# Substitutions in a minibinder against 2-C-methyl-D-erythritol 2,4-cyclodiphosphate synthase

The starting design was an 81-residue helical minibinder with no reliably predicted position on its target, 2-C-methyl-D-erythritol 2,4-cyclodiphosphate synthase from an Elusimicrobiota bacterium.

Target sequence, possibly one domain of the enzyme: MNYLIGFGYDCHKIVKNKTLFLGGVQLDVSFGLKGHSDGDVVLHSICDAILSACGLPDIGELFPDNLKETKNISSKLIVEKVIKLLKEKKGKILNIDVTLICDKPKVSEYKTKILSSLRKLFGVQNVNLKGKTTEGMKCFKNYIQCFSIVFLHLKKLKN

Starting binder: MDPEEKRLIRQVLDGIGRRLDRHFREQYRPALEAAESLDEYEAVARAMAEGRPEPTAAREMMIAEAVLRAIQMLRRARRRS

Folding the sequences together gives this model.
């Protein structure tokens, strides 16, 4: 049996006049996150945790914004491709643990929707989400940050 | 602590290490590497979360929380039956 654990982190500045997506859920606010495509820090942190656990390159290396086929790629499509890579390694996600550092919108108002979305997108029921504010992290007040830890099982993994 | 649990802790610490600053490596990483049980890992991570002055310690608070969440995940995996 080969168990793996990975850590992923993503952080983007809050900007006006963009749509906010968190965990594949569109939120009803007038701001979003600076970056390419939809900037979903929740999905990105989980995917990077999976990639890190598997010893694979991170999202930026796998989906560079300077190639036509990966430029502005949606976060949901990134998830689909990362899950395909995991399936090719005969991998199974056992647990996803998400910590979302977000002052607005209040995570408690969207937590159930985000959990439901993550369970569908990653095909796993054991998903946890903890919301935190930037209290004690004043330098990140204009950012939304997310880190994720994933626990995986890979059948017949080398290295 | 069994060798697989120690391997998993090292793996998550290496994953976090891409985001570590010098302070974490010098002050807390040696204690985490010397830990012999999940309880000892938890004690170091809680000290990290409690002992930092604002505001330059914000990343370390986040790293401490990540380590605590990883420890909880491994404890849950240990107790399955």
């Amino acid at each position: 049996m080969n168990y793996l654990i990975g850590f992923g982190y993503d952080c983007h500045k809050i900007v006006k006049n963009k749509t906010l997506f968190l965990g594949g859920v569109q939120l009803d606010v007038s701001f979003g996150l600076k970056g390419h495509s939809d900037g979903d820090v929740v999905l990105h942190s989980i995917c990077d945790a999976i990639l890190s656990a598997c010893g694979l390159p991170d999202i930026g290396e796998l989906f560079p914004d300077n190639l036509k086929e990966t430029k502005n790629i949606s976060s949901k499509l990134i998830v689909e491709k990362v899950i395909k890579l995991l399936k090719e390694k005969k991998g199974k996600i056992l647990n996803i643990d998400v910590t979302l550092i977000c002052d607005k919108p209040k995570v408690s108002e969207y937590k159930t929707k985000i959990l439901s979305s993550l369970r569908k997108l990653f095909g796993v029921q054991n998903v946890n989400l903890k919301g935190k504010t930037t209290e004690g992290m004043k330098c990140f007040k204009n950012y939304i940050q997310c880190f994720s830890i994933v626990f995986l099982h890979l059948k017949k993994l080398k290295n | 602590m069994d060798p697989e649990e120690k391997r998993l802790i090292r793996q998550v610490l290496d994953g976090i290490g891409r985001r570590l600053d010098r302070h974490f490596r010098e002050q807390y990483r040696p204690a985490l590497e010397a830990a012999e049980s999940l309880d000892e890992y938890e004690a170091v991570a809680r000290a990290m979360a409690e002992g930092r002055p604002e505001p330059t310690a914000a990343r370390e608070m986040m790293i401490a929380e990540a380590v605590l969440r990883a420890i909880q995940m491994l404890r849950r995996a240990r107790r399955r039956s």

All structures and effects on binding here are a model's plausible guesses, and none was measured. Each mutant carried substitutions in the binder and was compared with the reference, the best design up to that point.

## Arginine 7 to glutamine, arginine 59 to lysine

This pair was computed to be unfavorable. It removed a positive charge from helix 1 and shortened a basic side chain in helix 4. Neither design docked convincingly, so contacts could not explain the difference.

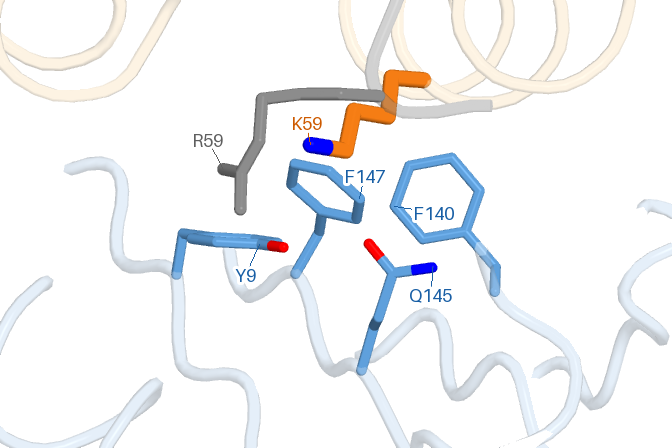
Arginine 59 to lysine, with the old binder laid onto the new pose, near target Tyr9, Phe140 and Phe147 (old side chain gray, new orange, target blue). The close-ups each come from a single predicted structure, whose polar contacts are dashed; the text counts only contacts that most of the models share.

## Methionine 61 to arginine, methionine 62 to leucine, methionine 73 to valine

The computed outcome was essentially unchanged. Three flexible methionines in helix 4 gave way to one charged and two branched side chains, but the binder's placement stayed uncertain. The starting design remained the reference.

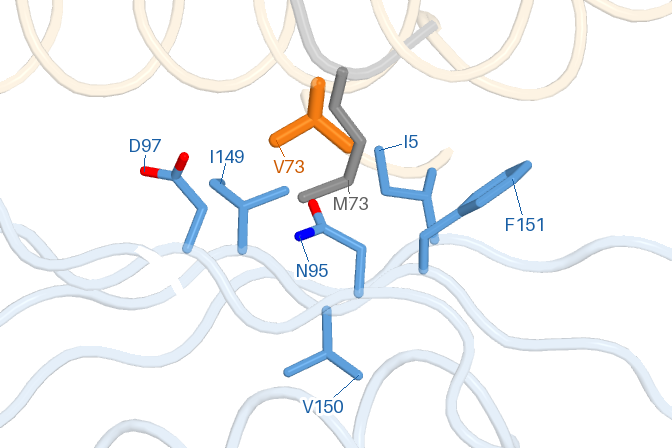
Methionine 73 to valine, with target Ile5, Asp97, Ile149 and Phe151.

## Alanine 58 to isoleucine, methionine 62 to phenylalanine, methionine 73 to threonine

The modelled interface deteriorated. Helix 4 gained bulk at positions 58 and 62 and a hydroxyl at 73, with no trustworthy pose to show which mattered.

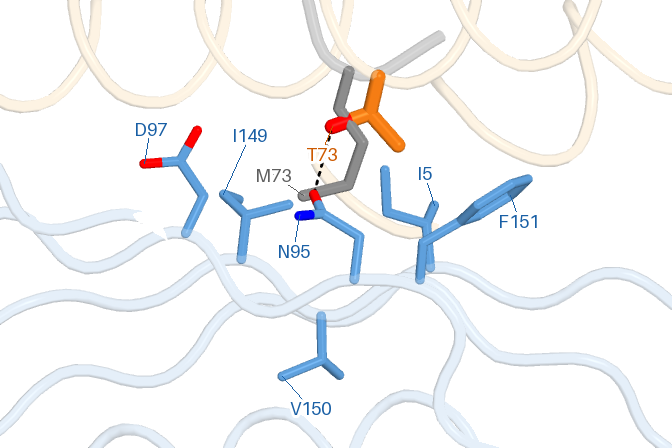
Methionine 73 to threonine, with target Ile5, Asp97, Ile149 and Phe151.

## Proline 55 to glutamate, alanine 58 to proline, methionine 61 to arginine

These substitutions were computed to be unfavorable. They took a proline out of a loop, placed one early in helix 4 and added two charges. The binder again found no clear seat, leaving the cause unknown.

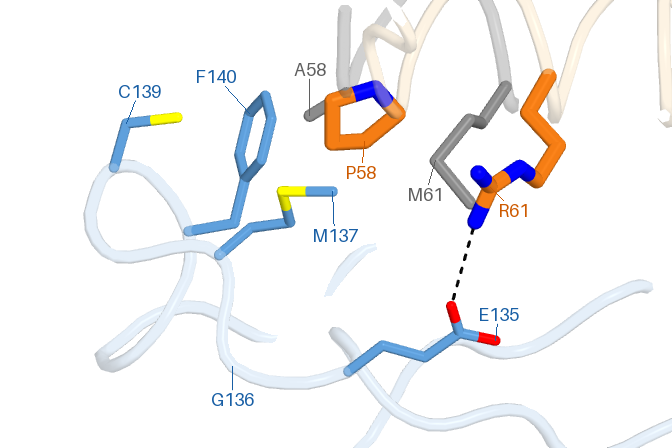
Alanine 58 to proline and methionine 61 to arginine, with target Glu135, Met137, Cys139 and Phe140.

## Methionine 62 to leucine, methionine 73 to valine

The modelled interface improved, and this mutant became the reference. A defined pose emerged, with Leu62 against the target's Tyr9 and Met137, and Val73 against its Asp97, Ile149 and Phe151. Branched side chains have less freedom to lose on burial than methionine, which may have helped on these largely hydrophobic patches.

The same pair had brought no gain when accompanied by Arg61. That arginine therefore appeared to cancel the benefit.

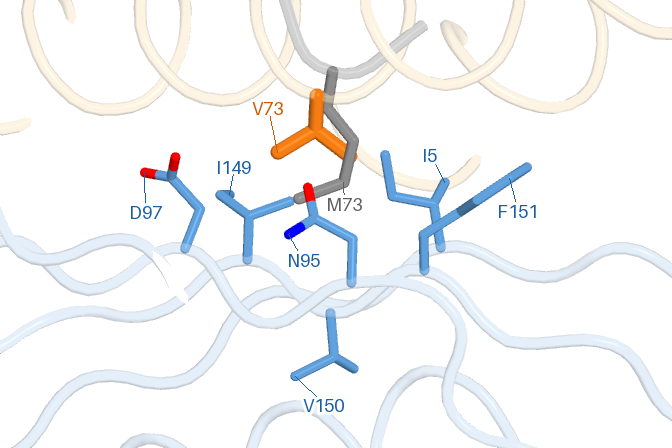
Methionine 73 to valine, with target Asn95, Asp97, Ile149 and Phe151.

## Aspartate 14 to arginine, arginine 19 to tyrosine, histidine 23 to proline

This mutant was computed to be strongly favorable, and all three substitutions were carried forward. In helix 1, Arg19 had lain against the target's Phe7 and Tyr9 and hydrogen-bonded to the Tyr9 backbone. Tyr19 gave up that bond but kept both neighbors, and its ring plausibly suited the aromatic patch better than a charge did.

Binder Leu20 lost its contacts with the same patch, and binder Met61 left the target's Gly136. Positions 14 and 23 had no lasting hold on the target before or after, but could have influenced the binder's fold, so Tyr19 could not take sole credit.

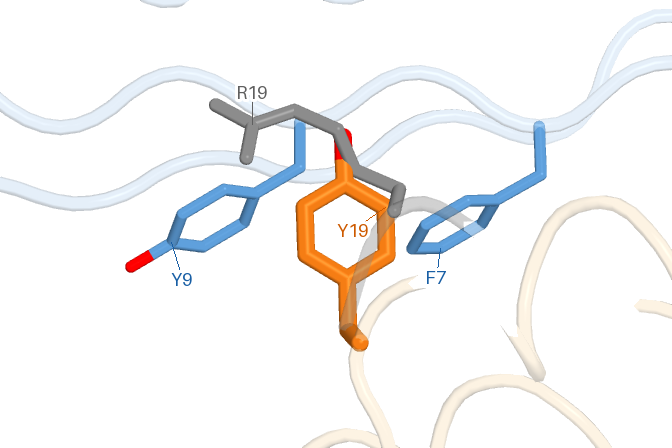
Arginine 19 to tyrosine, with target Phe7 and Tyr9.

## Alanine 58 to threonine, glutamate 65 to arginine

The modelled interface improved, making this the new reference. Ala58 had rested on the target's Met137 and Phe140, whereas Thr58 only grazed Met137. Glu65 had formed a salt bridge with target Lys130 and touched Phe147, whereas Arg65 brought a positive charge close to target Lys132.

Both changes looked like losses on paper. Binder Arg69 did gain contact with target Lys130, but the contacts gave no satisfying explanation for the result.

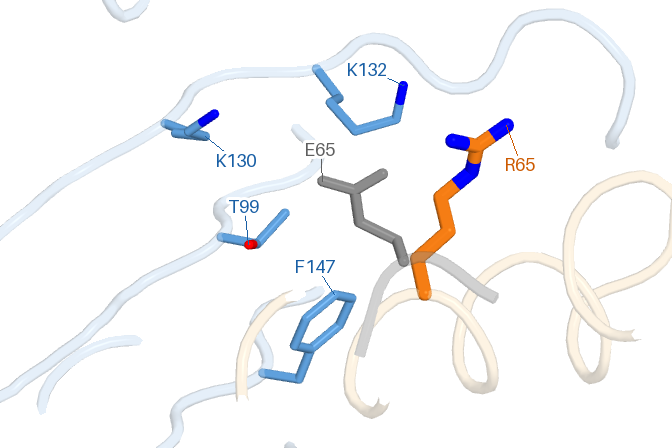
Glutamate 65 to arginine, with target Lys130, Lys132 and Phe147.

## Threonine 58 to phenylalanine, arginine 69 to asparagine, valine 73 to histidine

Here the modelled interface deteriorated sharply, and the binder no longer docked reliably. Arg69 had lain along the target's Asp97, Lys130 and Phe147, forming a salt bridge with Asp97 that a short, neutral asparagine could not make. Histidine put a larger, polar ring where Val73 had met target Ile149 and Phe151, and phenylalanine added bulk near target Met137. Any of the three could have been responsible.

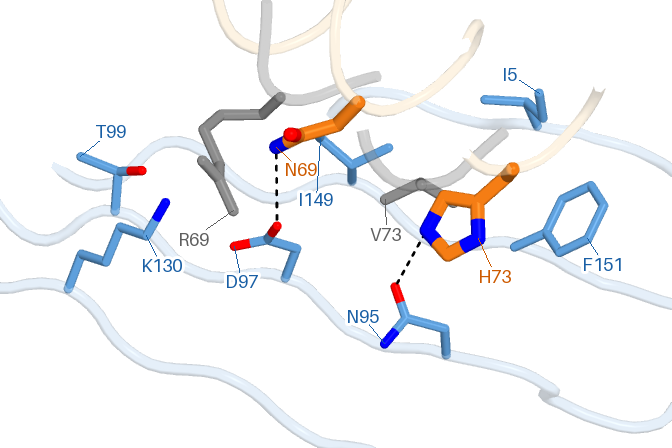
Arginine 69 to asparagine and valine 73 to histidine, with target Asp97, Lys130, Ile149 and Phe151.

## Valine 44 to alanine, threonine 58 to proline

The pair was computed to be favorable and was kept in the reference. Where Thr58 had only brushed the target's Met137, Pro58 settled against both Met137 and Cys139, and binder Leu62 gained contact with target Phe140. Position 44, in helix 3, stayed out of the interface.

Proline is often tolerated near the start of a helix, and its compact, nonpolar ring may have suited these sulfur-containing neighbors. Its earlier appearance in an unfavorable mutant had come with Glu55 and Arg61 and without a dependable pose, so any benefit probably depended on context.

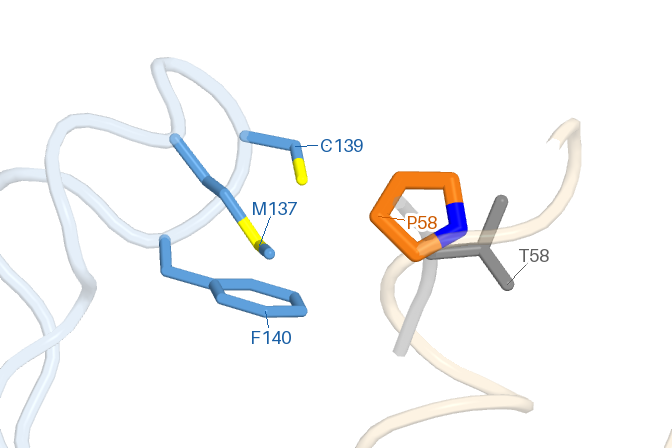
Threonine 58 to proline, with target Met137, Cys139 and Phe140.

## Proline 30 to arginine, arginine 65 to glutamate

The modelled interface deteriorated. Glu65 replaced the like-charge pairing at target Lys132 with a salt bridge to Lys130, and touched Lys132 and Phe147. Position 30, in helix 2, did not engage the target.

Helix 4 also rearranged its contacts. Pro58, Met61 and Leu62 gained partners, but Leu62 left target Phe140, Ile63 left target Tyr9, and Ala70 left target Ile149. Those hydrophobic losses may have outweighed the salt bridge.

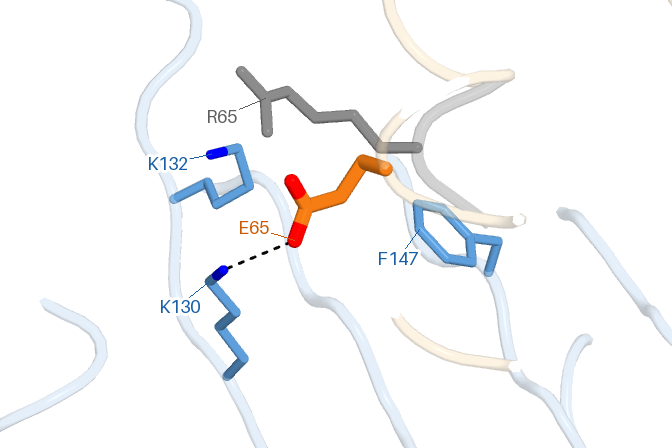
Arginine 65 to glutamate, with target Lys130, Lys132 and Phe147.

## Alanine 35 to serine, arginine 65 to glutamate

This combination was computed to be highly unfavorable. Glu65 formed salt bridges with the target's Lys130 and Lys132 and touched its Met137 and Phe147, while loop position 35 stayed clear of the interface. Binder Pro58 traded target Met137 for Lys138, and Leu62 lost target Ile101 and Phe140. Better charge pairing again coincided with disturbed nonpolar packing.

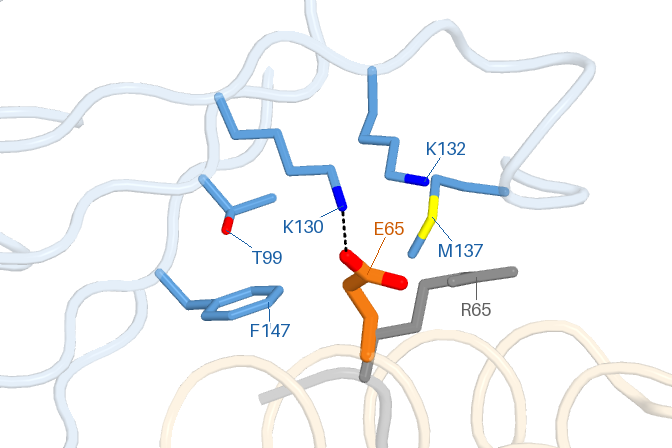
Arginine 65 to glutamate, with target Thr99, Lys130, Lys132, Met137 and Phe147.

## Aspartate 2 to threonine, arginine 65 to glutamate

A large deterioration of the modelled interface followed. Glu65 again paired with both target lysines, but binder Pro58 lost target Met137 and Cys139, and Leu62 lost target Ile101. Position 2, in the N-terminal loop, had no persistent target partner, which cast suspicion on the glutamate without proving it responsible.

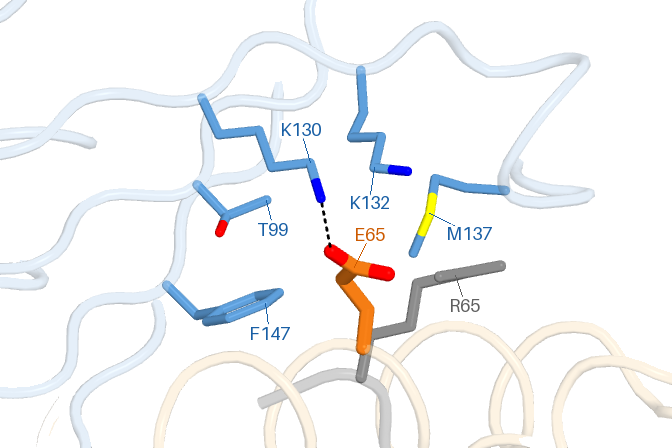
Arginine 65 to glutamate, with target Lys130, Lys132, Met137 and Phe147.

## Alanine 34 to proline, glutamate 60 to arginine, isoleucine 71 to valine

These substitutions were computed to be very unfavorable. None of the positions held the target before or after, yet the pose shifted. Binder Gln11 lost its hydrogen bond to the backbone of target Ala53, Pro58 left target Met137, and Ile63 left target Tyr9. A proline in helix 2, or the changes in charge and size in helix 4, may have altered the scaffold that presented those residues.

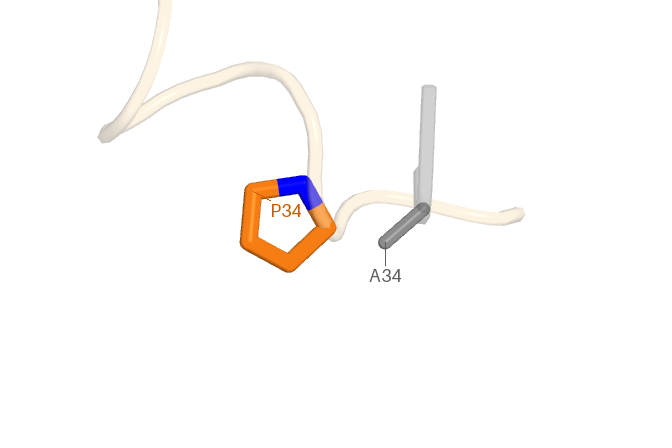
Alanine 34 to proline, with no target residue near enough to draw.

## Isoleucine 9 to leucine, leucine 38 to phenylalanine

The modelled interface deteriorated markedly. Both positions, in helices 1 and 3, remained outside the interface, so altered packing within the binder was a possible cause. Binder Pro58 gained target Phe140, but Leu62 lost it, and Ile63 lost target Tyr9. Binder Arg65 also moved away from target Lys132, so relieving that like-charge pairing was not enough to help.

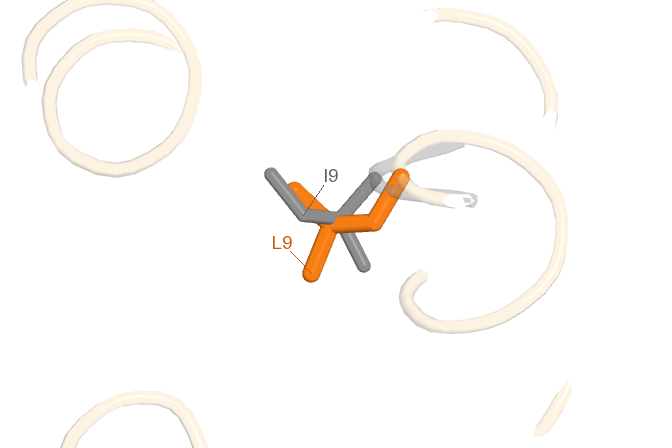
Isoleucine 9 to leucine, with no target residue in range.

## Arginine 65 to glutamate, glutamine 72 to glutamate

The mutant was computed to be unfavorable. Glu65 bridged the target's Lys130 and Lys132, while position 72 found no regular partner as either residue. As with Ser35, binder Pro58 moved from target Met137 to Lys138, and Leu62 lost target Ile101 and Phe140, suggesting the same cost in packing.

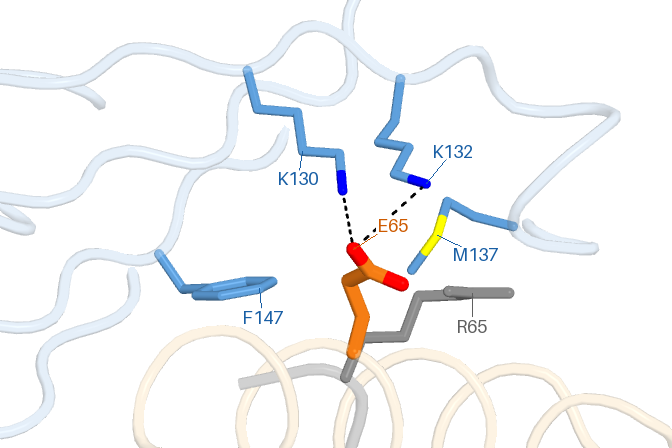
Arginine 65 to glutamate, with target Lys130, Lys132, Met137 and Phe147.

## Isoleucine 63 to valine, arginine 65 to glutamate, arginine 79 to glutamate

The modelled interface deteriorated greatly. Ile63 had reached the target's Phe7 and Tyr9, whereas valine, one carbon smaller, kept neither contact. Glu65 made its salt bridges, and position 79 stayed out of the interface. Binder Leu62 exchanged target Phe140 for Tyr9 and Phe147, and Pro58 lost target Met137. The shorter side chain at 63 probably contributed, though it was not tested alone.

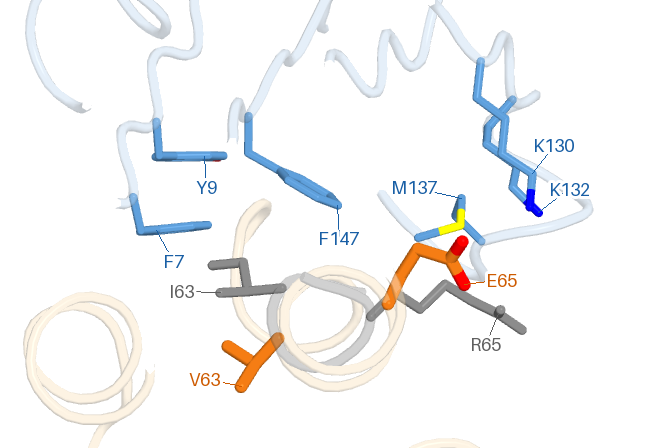
Arginine 65 to glutamate and isoleucine 63 to valine, with target Phe7, Tyr9, Lys130 and Lys132.

## Arginine 59 to leucine, arginine 65 to glutamate

This pair was computed to be strongly unfavorable. Arg59 had lain against the target's Phe140, a contact that the shorter leucine did not maintain. Glu65 paired with both target lysines, while binder Pro58 lost target Met137 and Leu62 lost target Ile101 and Phe140. New contacts from binder Tyr19, Met61 and Leu62 apparently did not compensate.

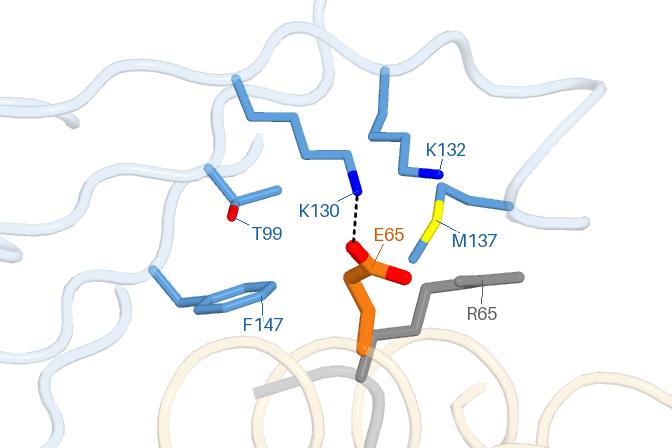
Arginine 65 to glutamate, with target Thr99, Lys130, Lys132, Met137 and Phe147.

## The resulting design

The best design overall was the reference established by valine 44 to alanine and threonine 58 to proline. It differed from the start by Arg14, Tyr19, Pro23, Ala44, Pro58, Leu62, Arg65 and Val73. Its modelled interface was greatly improved and confidently predicted.

Final binder: MDPEEKRLIRQVLRGIGRYLDRPFREQYRPALEAAESLDEYEAAARAMAEGRPEPTAPREMLIARAVLRAIQVLRRARRRS

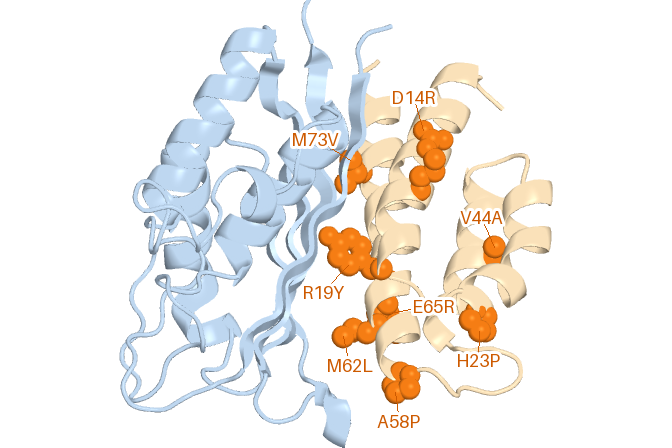
The final complex, with the target in pale blue, the binder in pale orange and side chains that differ from the start as orange spheres.

## What the target wants from a binder

The predictions favored helices 1 and 4 laid across the target's largely hydrophobic strands. In helix 1, Leu8 and Val12 covered target Ile5, Ile16 met Phe7, and aromatic Tyr19 met Phe7 and Tyr9. Binder Arg7 hydrogen-bonded to the backbone of target Tyr3, and Gln11 to that of target Ile5 and Ala53.

Helix 4 called for closely fitted nonpolar side chains: Pro58 at target Met137 and Cys139, Leu62 at Ile101 and Phe140, Ile63 at Phe7 and Tyr9, and Val73 at Ile149 and Phe151. Small alanines at 66, 70 and 77, with Leu74, completed that face. Long, basic side chains served elsewhere, with Arg59 against target Phe140, and Arg69 and Arg76 forming salt bridges to target Asp97. Many of these positions were never varied, and the others changed only in groups.

The predictions argued against arginine at 61 and, less directly, against polar residues at 73, bulky ones at 58, or shorter ones at 59, 63 and 69. Substitutions away from the interface could also disturb it. At 65 they favored arginine despite the neighboring target lysines: every return to glutamate, always alongside other substitutions, gained salt bridges, shifted the hydrophobic contacts and was computed to be unfavorable. On this target, preserving nonpolar packing appeared to matter more than matching every charge.